Client: Which surface of the target does this minibinder cover?

Consultant: It covers the N-terminal strand and nearby helices of a thioesterase domain-containing protein from an Acidiferrobacteraceae bacterium. All structures and outcomes here are computed, not measured.

Client: Here is the target: MSFETIIKVDKHHIDYLKHLNHVETVRFIEQGRSDWLKMCGLYALGVETIDGPPRYASVVVNINYNYRLECSLGELLRITTKPEHIGNKSYRLRHEMIKPDGSIAFDGQVISVVMDLTTRDIVPVPDCMARHFS

And the starting binder: GASVAVRRDPARNRLTIDADFEGLAALDREDLAALRRFGRRVTLRVRDADGEVVVEATPERLLALVAQITRDGRSELPARLLAALRAPPPQ

Backbone model:
């Protein structure tokens, strides 16, 4: 199963050069990662109420990001999130940001751990996430 | 193998699933429960004998459809898919 988040470049994302700001790009990637984690059920794991605070959080420990092409106002961008590698207490996701013409404007890897917010311990990657790795 | 692509549009609070028959039939209960976390509005795009079928369904109806396809096999999938997607949701 592949997973994407769609974000349109709006006026407040644009810098003086009339292109998507590199900090806003990171926010788009973070939205894609957050949507993927929500799909896995991380934020619902161990929660007693539907709208209660999450018990577990993903914590980023390493980022490798590559900015390849500029993105313009009005472009509809596809942010992909792929499970790439899983360790005992860490995991790696790959992201791509794809322009309407299919070209890749950004790609990167994010290494993360899962923290139990009650104990503040780093825990093994939960089964609800682990099932998405091959 | 089976082709399933999930697309989230957070600005519109929408979820789109693009699948072929094999991809749709291969979704399990955990996959469908995962998709339900994005709310009750799911746009399903599935390929059948007459082209692409695009309908709005609840995750619960999608789960029922997959279970029905798995039970009855692939030979009846196009007609059964359209009938299931057009049926009123259960109360």
């Amino acid at each position: 199963m592949s997973f994407e988040t769609i974000i349109k470049v709006d006026k407040h994302h644009i810098d003086y050069l009339k292109h998507l700001n590199h900090v806003e790009t990171v926010r788009f990637i973070e939205q894609g990662r957050s949507d993927w984690l929500k799909m896995c059920g991380l934020y619902a794991l161990g929660v007693e109420t539907i709208d209660g605070p999450p018990r577990y959080a993903s914590v980023v420990v390493n980022i490798n990001y590559n900015y390849r092409l500029e993105c313009s106002l009005g472009e509809l961008l596809r942010i992909t999130t792929k499970p790439e590698h899983i360790g005992n207490k860490s995991y790696r996701l790959r992201h791509e940001m794809i322009k309407p013409d299919g070209s890749i404007a950004f790609d990167g890897q994010v290494i993360s751990v899962v923290m139990d917010l009650t104990t503040r311990d780093i825990v093994p990657v939960p089964d609800c996430m682990a099932r998405h790795f091959s | 193998g089976a082709s399933v692509a999930v697309r989230r549009d957070p600005a519109r609070n929408r979820l789109t699933i693009d699948a072929d028959f094999e991809g749709l039939a291969a979704l399990d209960r955990e996959d469908l429960a995962a998709l339900r976390r994005f709310g009750r509005r799911v746009t399903l795009r599935v390929r059948d004998a007459d082209g692409e079928v695009v309908v709005e369904a609840t995750p619960e109806r999608l789960l029922a459809l997959v279970a029905q396809i798995t039970r009855d096999g692939r030979s009846e999938l196009p007609a059964r898919l359209l009938a299931a997607l057009r049926a009123p949701p259960p109360q």

How do they meet?

Consultant: The binder's first strand pairs, through the backbones of V4, V6 and R8, with target S2, E4 and I6. Its second helix lays F38 against target F3, D35, K38 and M39, while binder D28, E30 and D31 form salt bridges with target R131. Each trial mutates the best binder so far, the template.

Client: What is the net effect of D9S?

Consultant: A large predicted loss, with no reliable binding pose. Binder D9 only grazes target I6, so its contacts don't explain this.

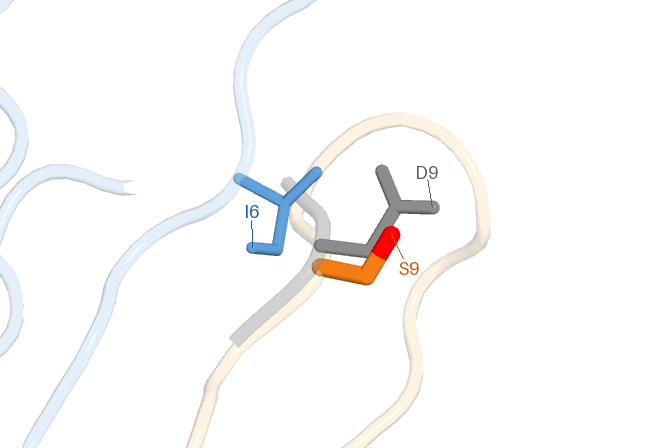
D9S beside target I6, with the old side chain gray, the new one orange and target residues blue. Only one of the repeated predictions is pictured each time, with dashes for its possible hydrogen bonds; some don't hold up in repeat predictions, and the text doesn't count them.

Client: Is D28Y with E30K harmful or helpful?

Consultant: Very harmful in the prediction, which cannot place the binder confidently. Both original residues pair with target R131, so removing their negative charges and adding a positive one probably spoils that attraction.

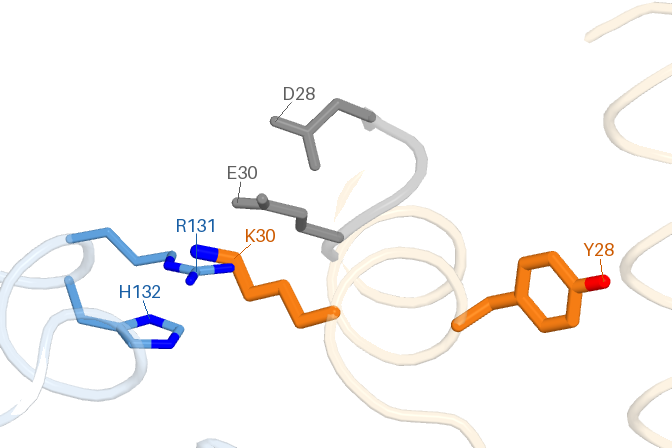
D28Y and E30K with target R131 and H132.

Client: Would A5Y with R8Y hurt binding?

Consultant: Yes, it's predicted to hurt badly. Binder A5 brushes target S2, while R8 pairs with the target strand and rests on target D35. No clear pose remains, and neither tyrosine can be blamed individually.

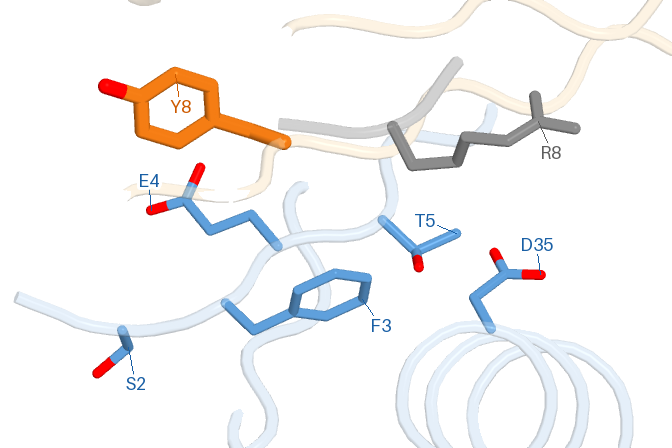
R8Y with target S2, F3, E4, T5 and D35.

Client: Suppose I claim D31E binds better. Do you agree?

Consultant: I disagree; it is modelled as far worse. Binder D31 touches target M1 and bridges to R131. Glutamate keeps the charge yet gives no dependable pose, suggesting that length matters too.

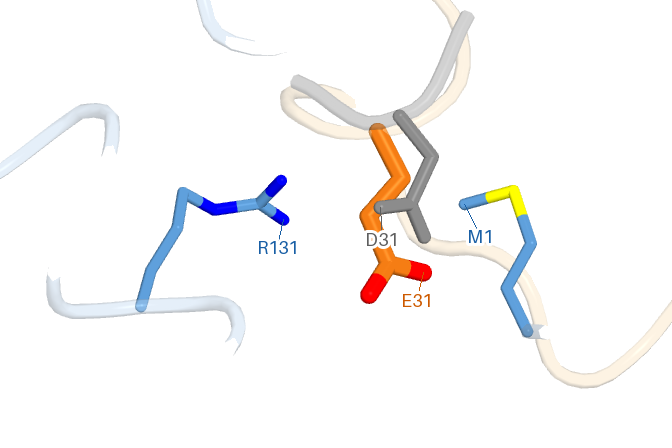
D31E with target M1 and R131.

Client: Is A5V an improvement?

Consultant: Yes, a predicted improvement, and it becomes the template. Where alanine hardly reaches target S2, valine packs against target E4, as binder R7 now does, though binder D31 leaves target M1. Valine's preference for strands may also steady the pairing.

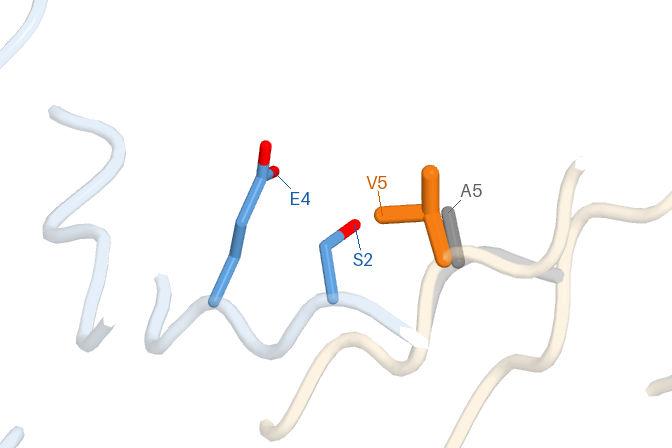
A5V with target S2 and E4.

Client: If the binder carried V6H and R8N, would binding strengthen?

Consultant: No, it is expected to weaken sharply, leaving the placement uncertain. Both positions pair with the target strand, and V6 sits against target M1 and F3. Polar histidine may suit that greasy spot poorly, but this trial doesn't isolate it.

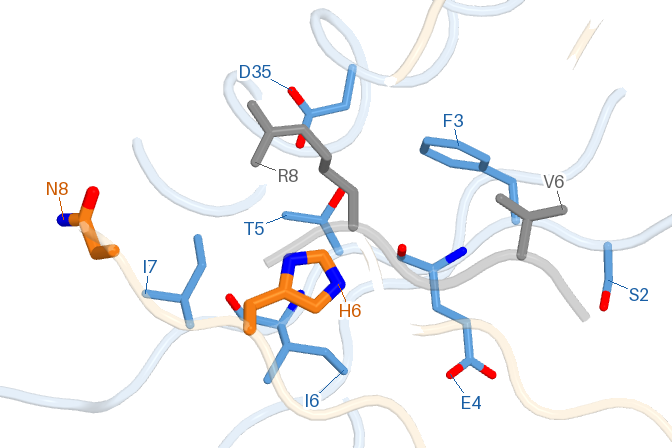
V6H and R8N with target S2 through I7 and D35.

Client: What is the net effect of V5E with T16E?

Consultant: A large computed loss, without a settled pose. Binder V5 lies against target E4, which a glutamate could repel. Binder T16 has no lasting target contact, though its mutation may contribute.

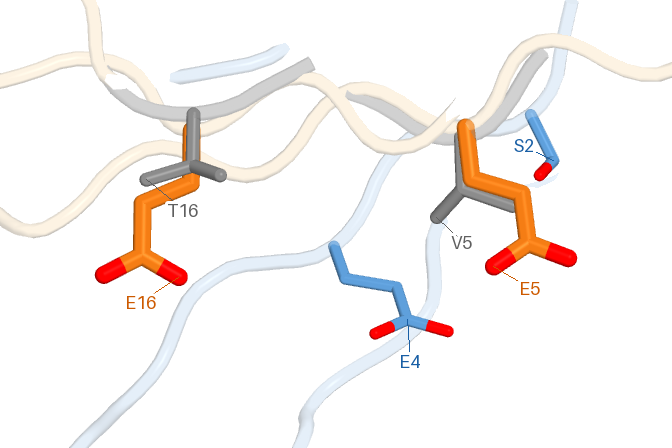
V5E and T16E with target S2 and E4.

Client: Does V6H with E30W help or harm?

Consultant: It harms predicted binding greatly, and no convincing pose emerges. The mutations replace valine against target M1 and F3, and glutamate against target R131. V6H again looks suspect, but again has company.

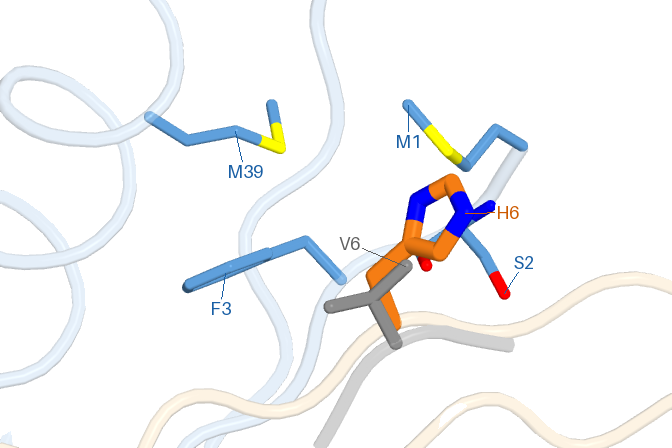
V6H with target M1, S2, F3 and M39.

Client: Would V4T with A34V hurt?

Consultant: Yes, severely, according to the prediction. Binder V4 contacts target M1 and S2, and binder A34 contacts target M39. Added polarity at one or branching in the helix at the other might explain why the pose becomes unreliable.

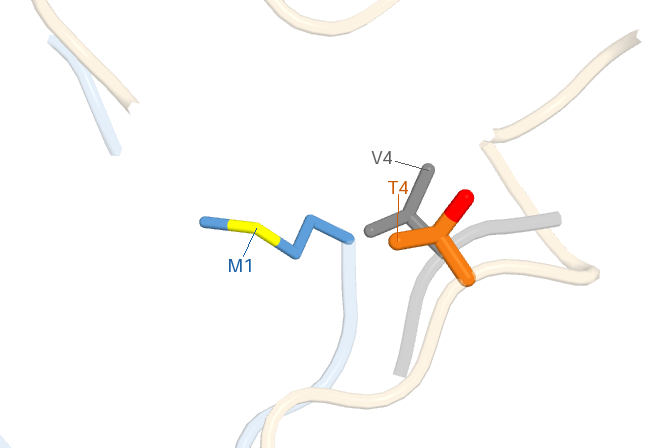
V4T beside target M1.

Client: My next claim is that V4A alone binds better. Agreed?

Consultant: No; it is predicted to bind far worse, with no trustworthy pose. Trimming valine probably sacrifices packing against target M1 that this template depends on.

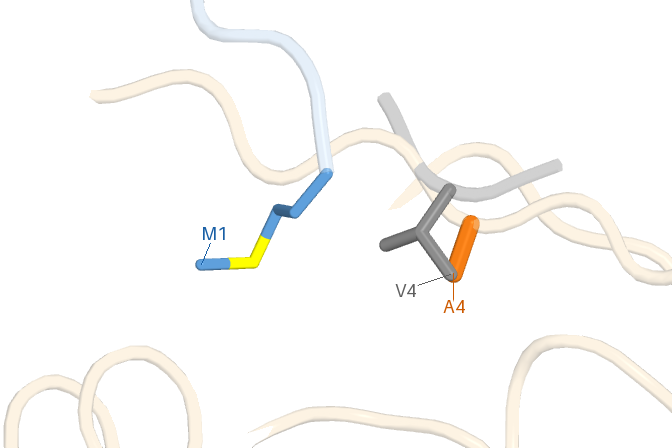
V4A beside target M1.

Client: Does D31L represent an improvement?

Consultant: No, a large predicted regression. Leucine cannot keep aspartate's salt bridge to target R131, which may be why the binder finds no definite position.

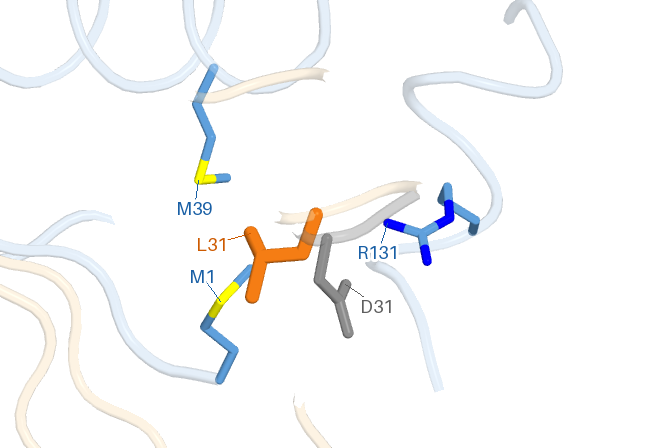
D31L with target M1, M39 and R131.

Client: With A34S and R86Q, would binding get stronger?

Consultant: Yes, it is expected to, and both join the template. Serine keeps alanine's contact with target M39, while binder position 86 has no steady contact either way. Elsewhere, binder E30 and R36 gain salt bridges to target R131 and D51 respectively, and binder D31 regains target M1. The benefit may be indirect, and neither mutation earns sole credit.

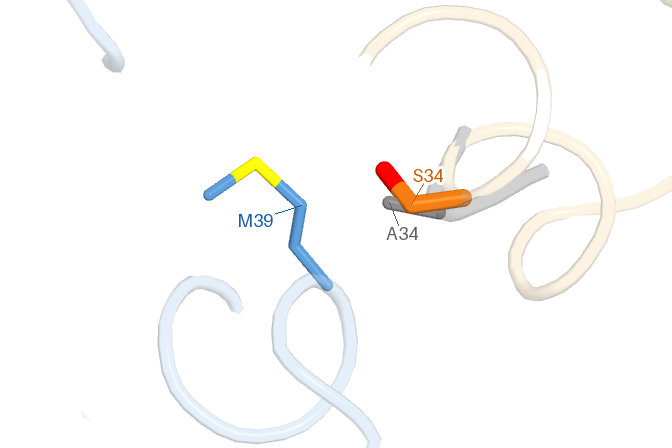
A34S beside target M39.

Client: What do V6I and F38R do on balance?

Consultant: They bring a heavy predicted loss and an unresolved pose. Binder V6 and F38 together cover target M1, F3 and M39. Arginine would put charge on that hydrophobic patch, near target K38, and isoleucine might crowd it.

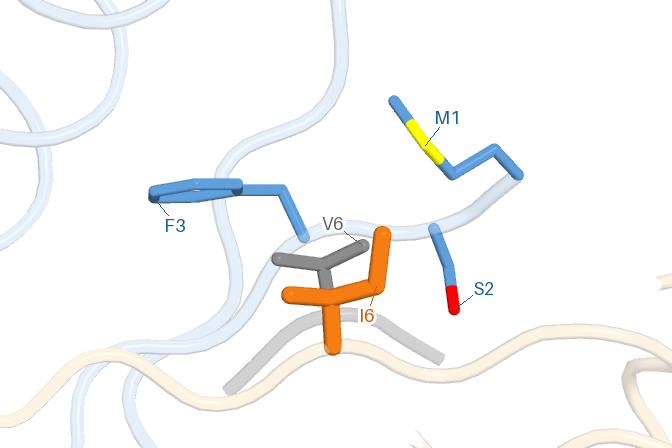
V6I with target M1, S2 and F3.

Client: Is V4A with R8Y harmful or helpful?

Consultant: Helpful, in the prediction, so both enter the template. Binder A4 loses target M1 but keeps its backbone bond to target S2, which binder V5 now touches. Y8 retains arginine's strand pairing and contact with target D35, without the positive charge near target K38.

That relief plausibly helps. Yet both mutations appear in earlier losses, on other templates, so their effects seem to depend on context.

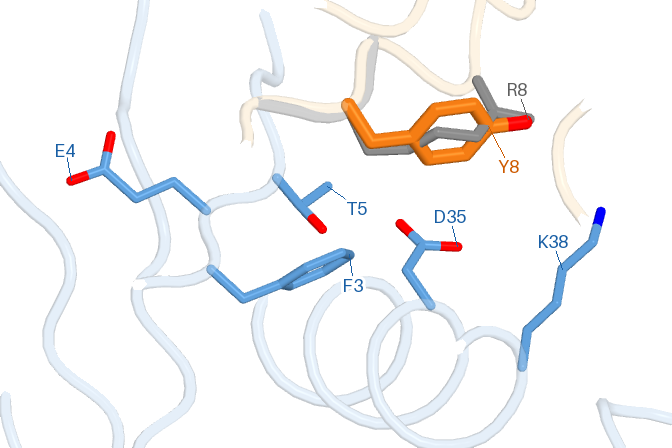
R8Y with target F3, E4, T5, D35 and K38.

Client: Would D31Y with F38D hurt?

Consultant: Yes, modelled binding suffers greatly. The pose shifts, and binder position 31 trades target M1 and the R131 salt bridge for target K38 and M39. Binder D38 holds none of phenylalanine's contacts, presumably being too small and polar for that patch.

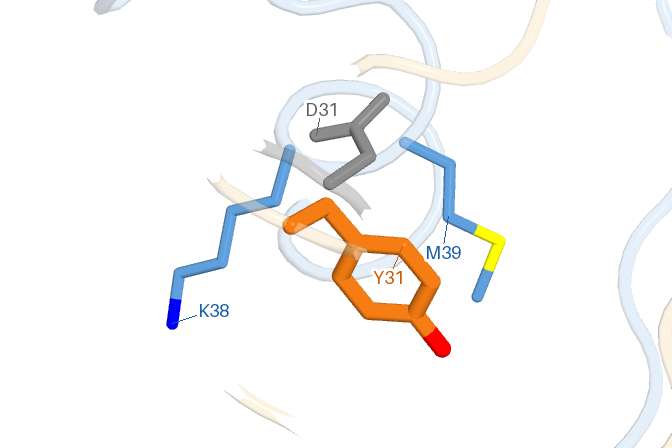
D31Y with target K38 and M39.

Client: Agree or disagree: P10F with F38W makes a better binder?

Consultant: Disagree; it is computed to be much worse. Binder F10 keeps target Q31 and adds a backbone bond to I6, but loses T5. Binder W38 keeps target F3, D35 and K38 but loses M39. Binder S34 swaps its packing on that methionine for a hydrogen bond, and binder R37 loses its bond there. Poorer coverage of target M39 may be the cost.

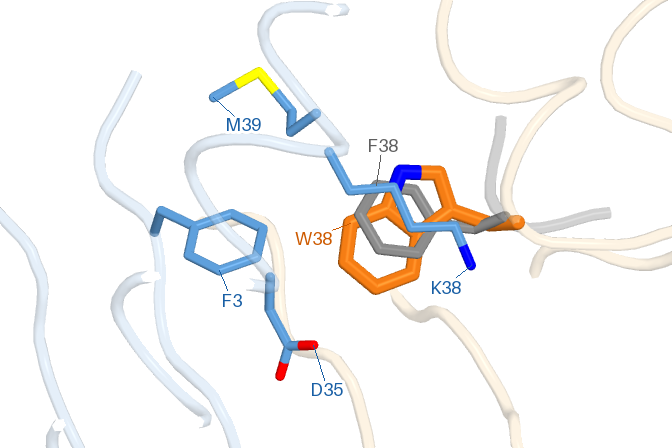
F38W with target F3, D35, K38 and M39.

Client: Is P10I with D31L an improvement?

Consultant: No, a predicted regression, so the template stands. Binder I10 keeps proline's contacts with target T5 and Q31, adding I7 and a backbone bond to I6. Binder L31 touches target M1 and M39 but gives up the R131 salt bridge, which the extra packing apparently cannot repay.

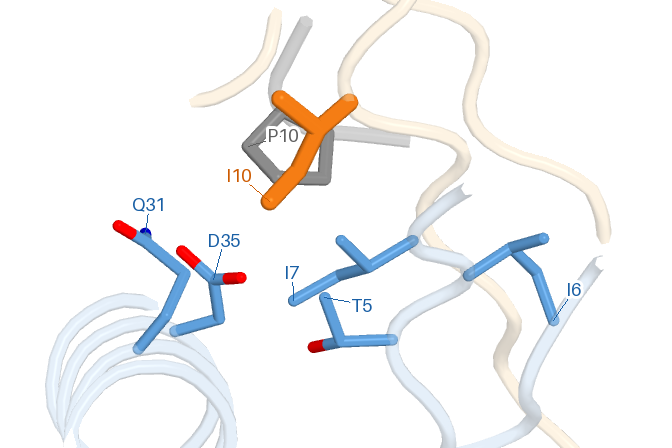
P10I with target T5, I6, I7, Q31 and D35.

Client: Which design is best overall?

Consultant: The one carrying V4A, A5V, R8Y, A34S and R86Q, with a confidently modelled interface and far better predicted binding than the start: GASAVVRYDPARNRLTIDADFEGLAALDREDLASLRRFGRRVTLRVRDADGEVVVEATPERLLALVAQITRDGRSELPARLLAALQAPPPQ

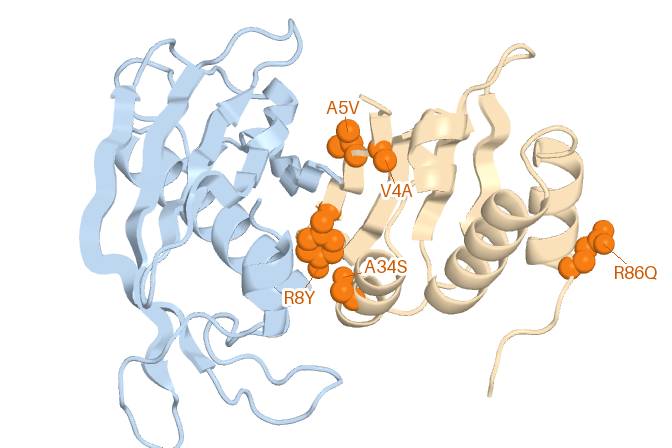
The final complex, with the target pale blue, the binder pale orange and side chains that differ from the start as orange spheres.

Client: So what does this target want from a binder?

Consultant: The predictions favor a strand pairing with target S2, E4 and I6 through binder positions 4, 6 and 8. They prefer valine at 5 against target E4, valine at 6 against target M1 and F3, and uncharged tyrosine at 8, at least alongside alanine at 4.

On the binder's helix and preceding loop, they favor F38 over target F3 and M39, a small residue at 34, R37 reaching target D51, and acidic D28, E30 and D31 around target R131. They disfavor lengthening or neutralizing binder D31, replacing D9 with serine, and, judging only from paired mutations, histidine at 6, glutamate at 5, or charge or extra bulk at 38.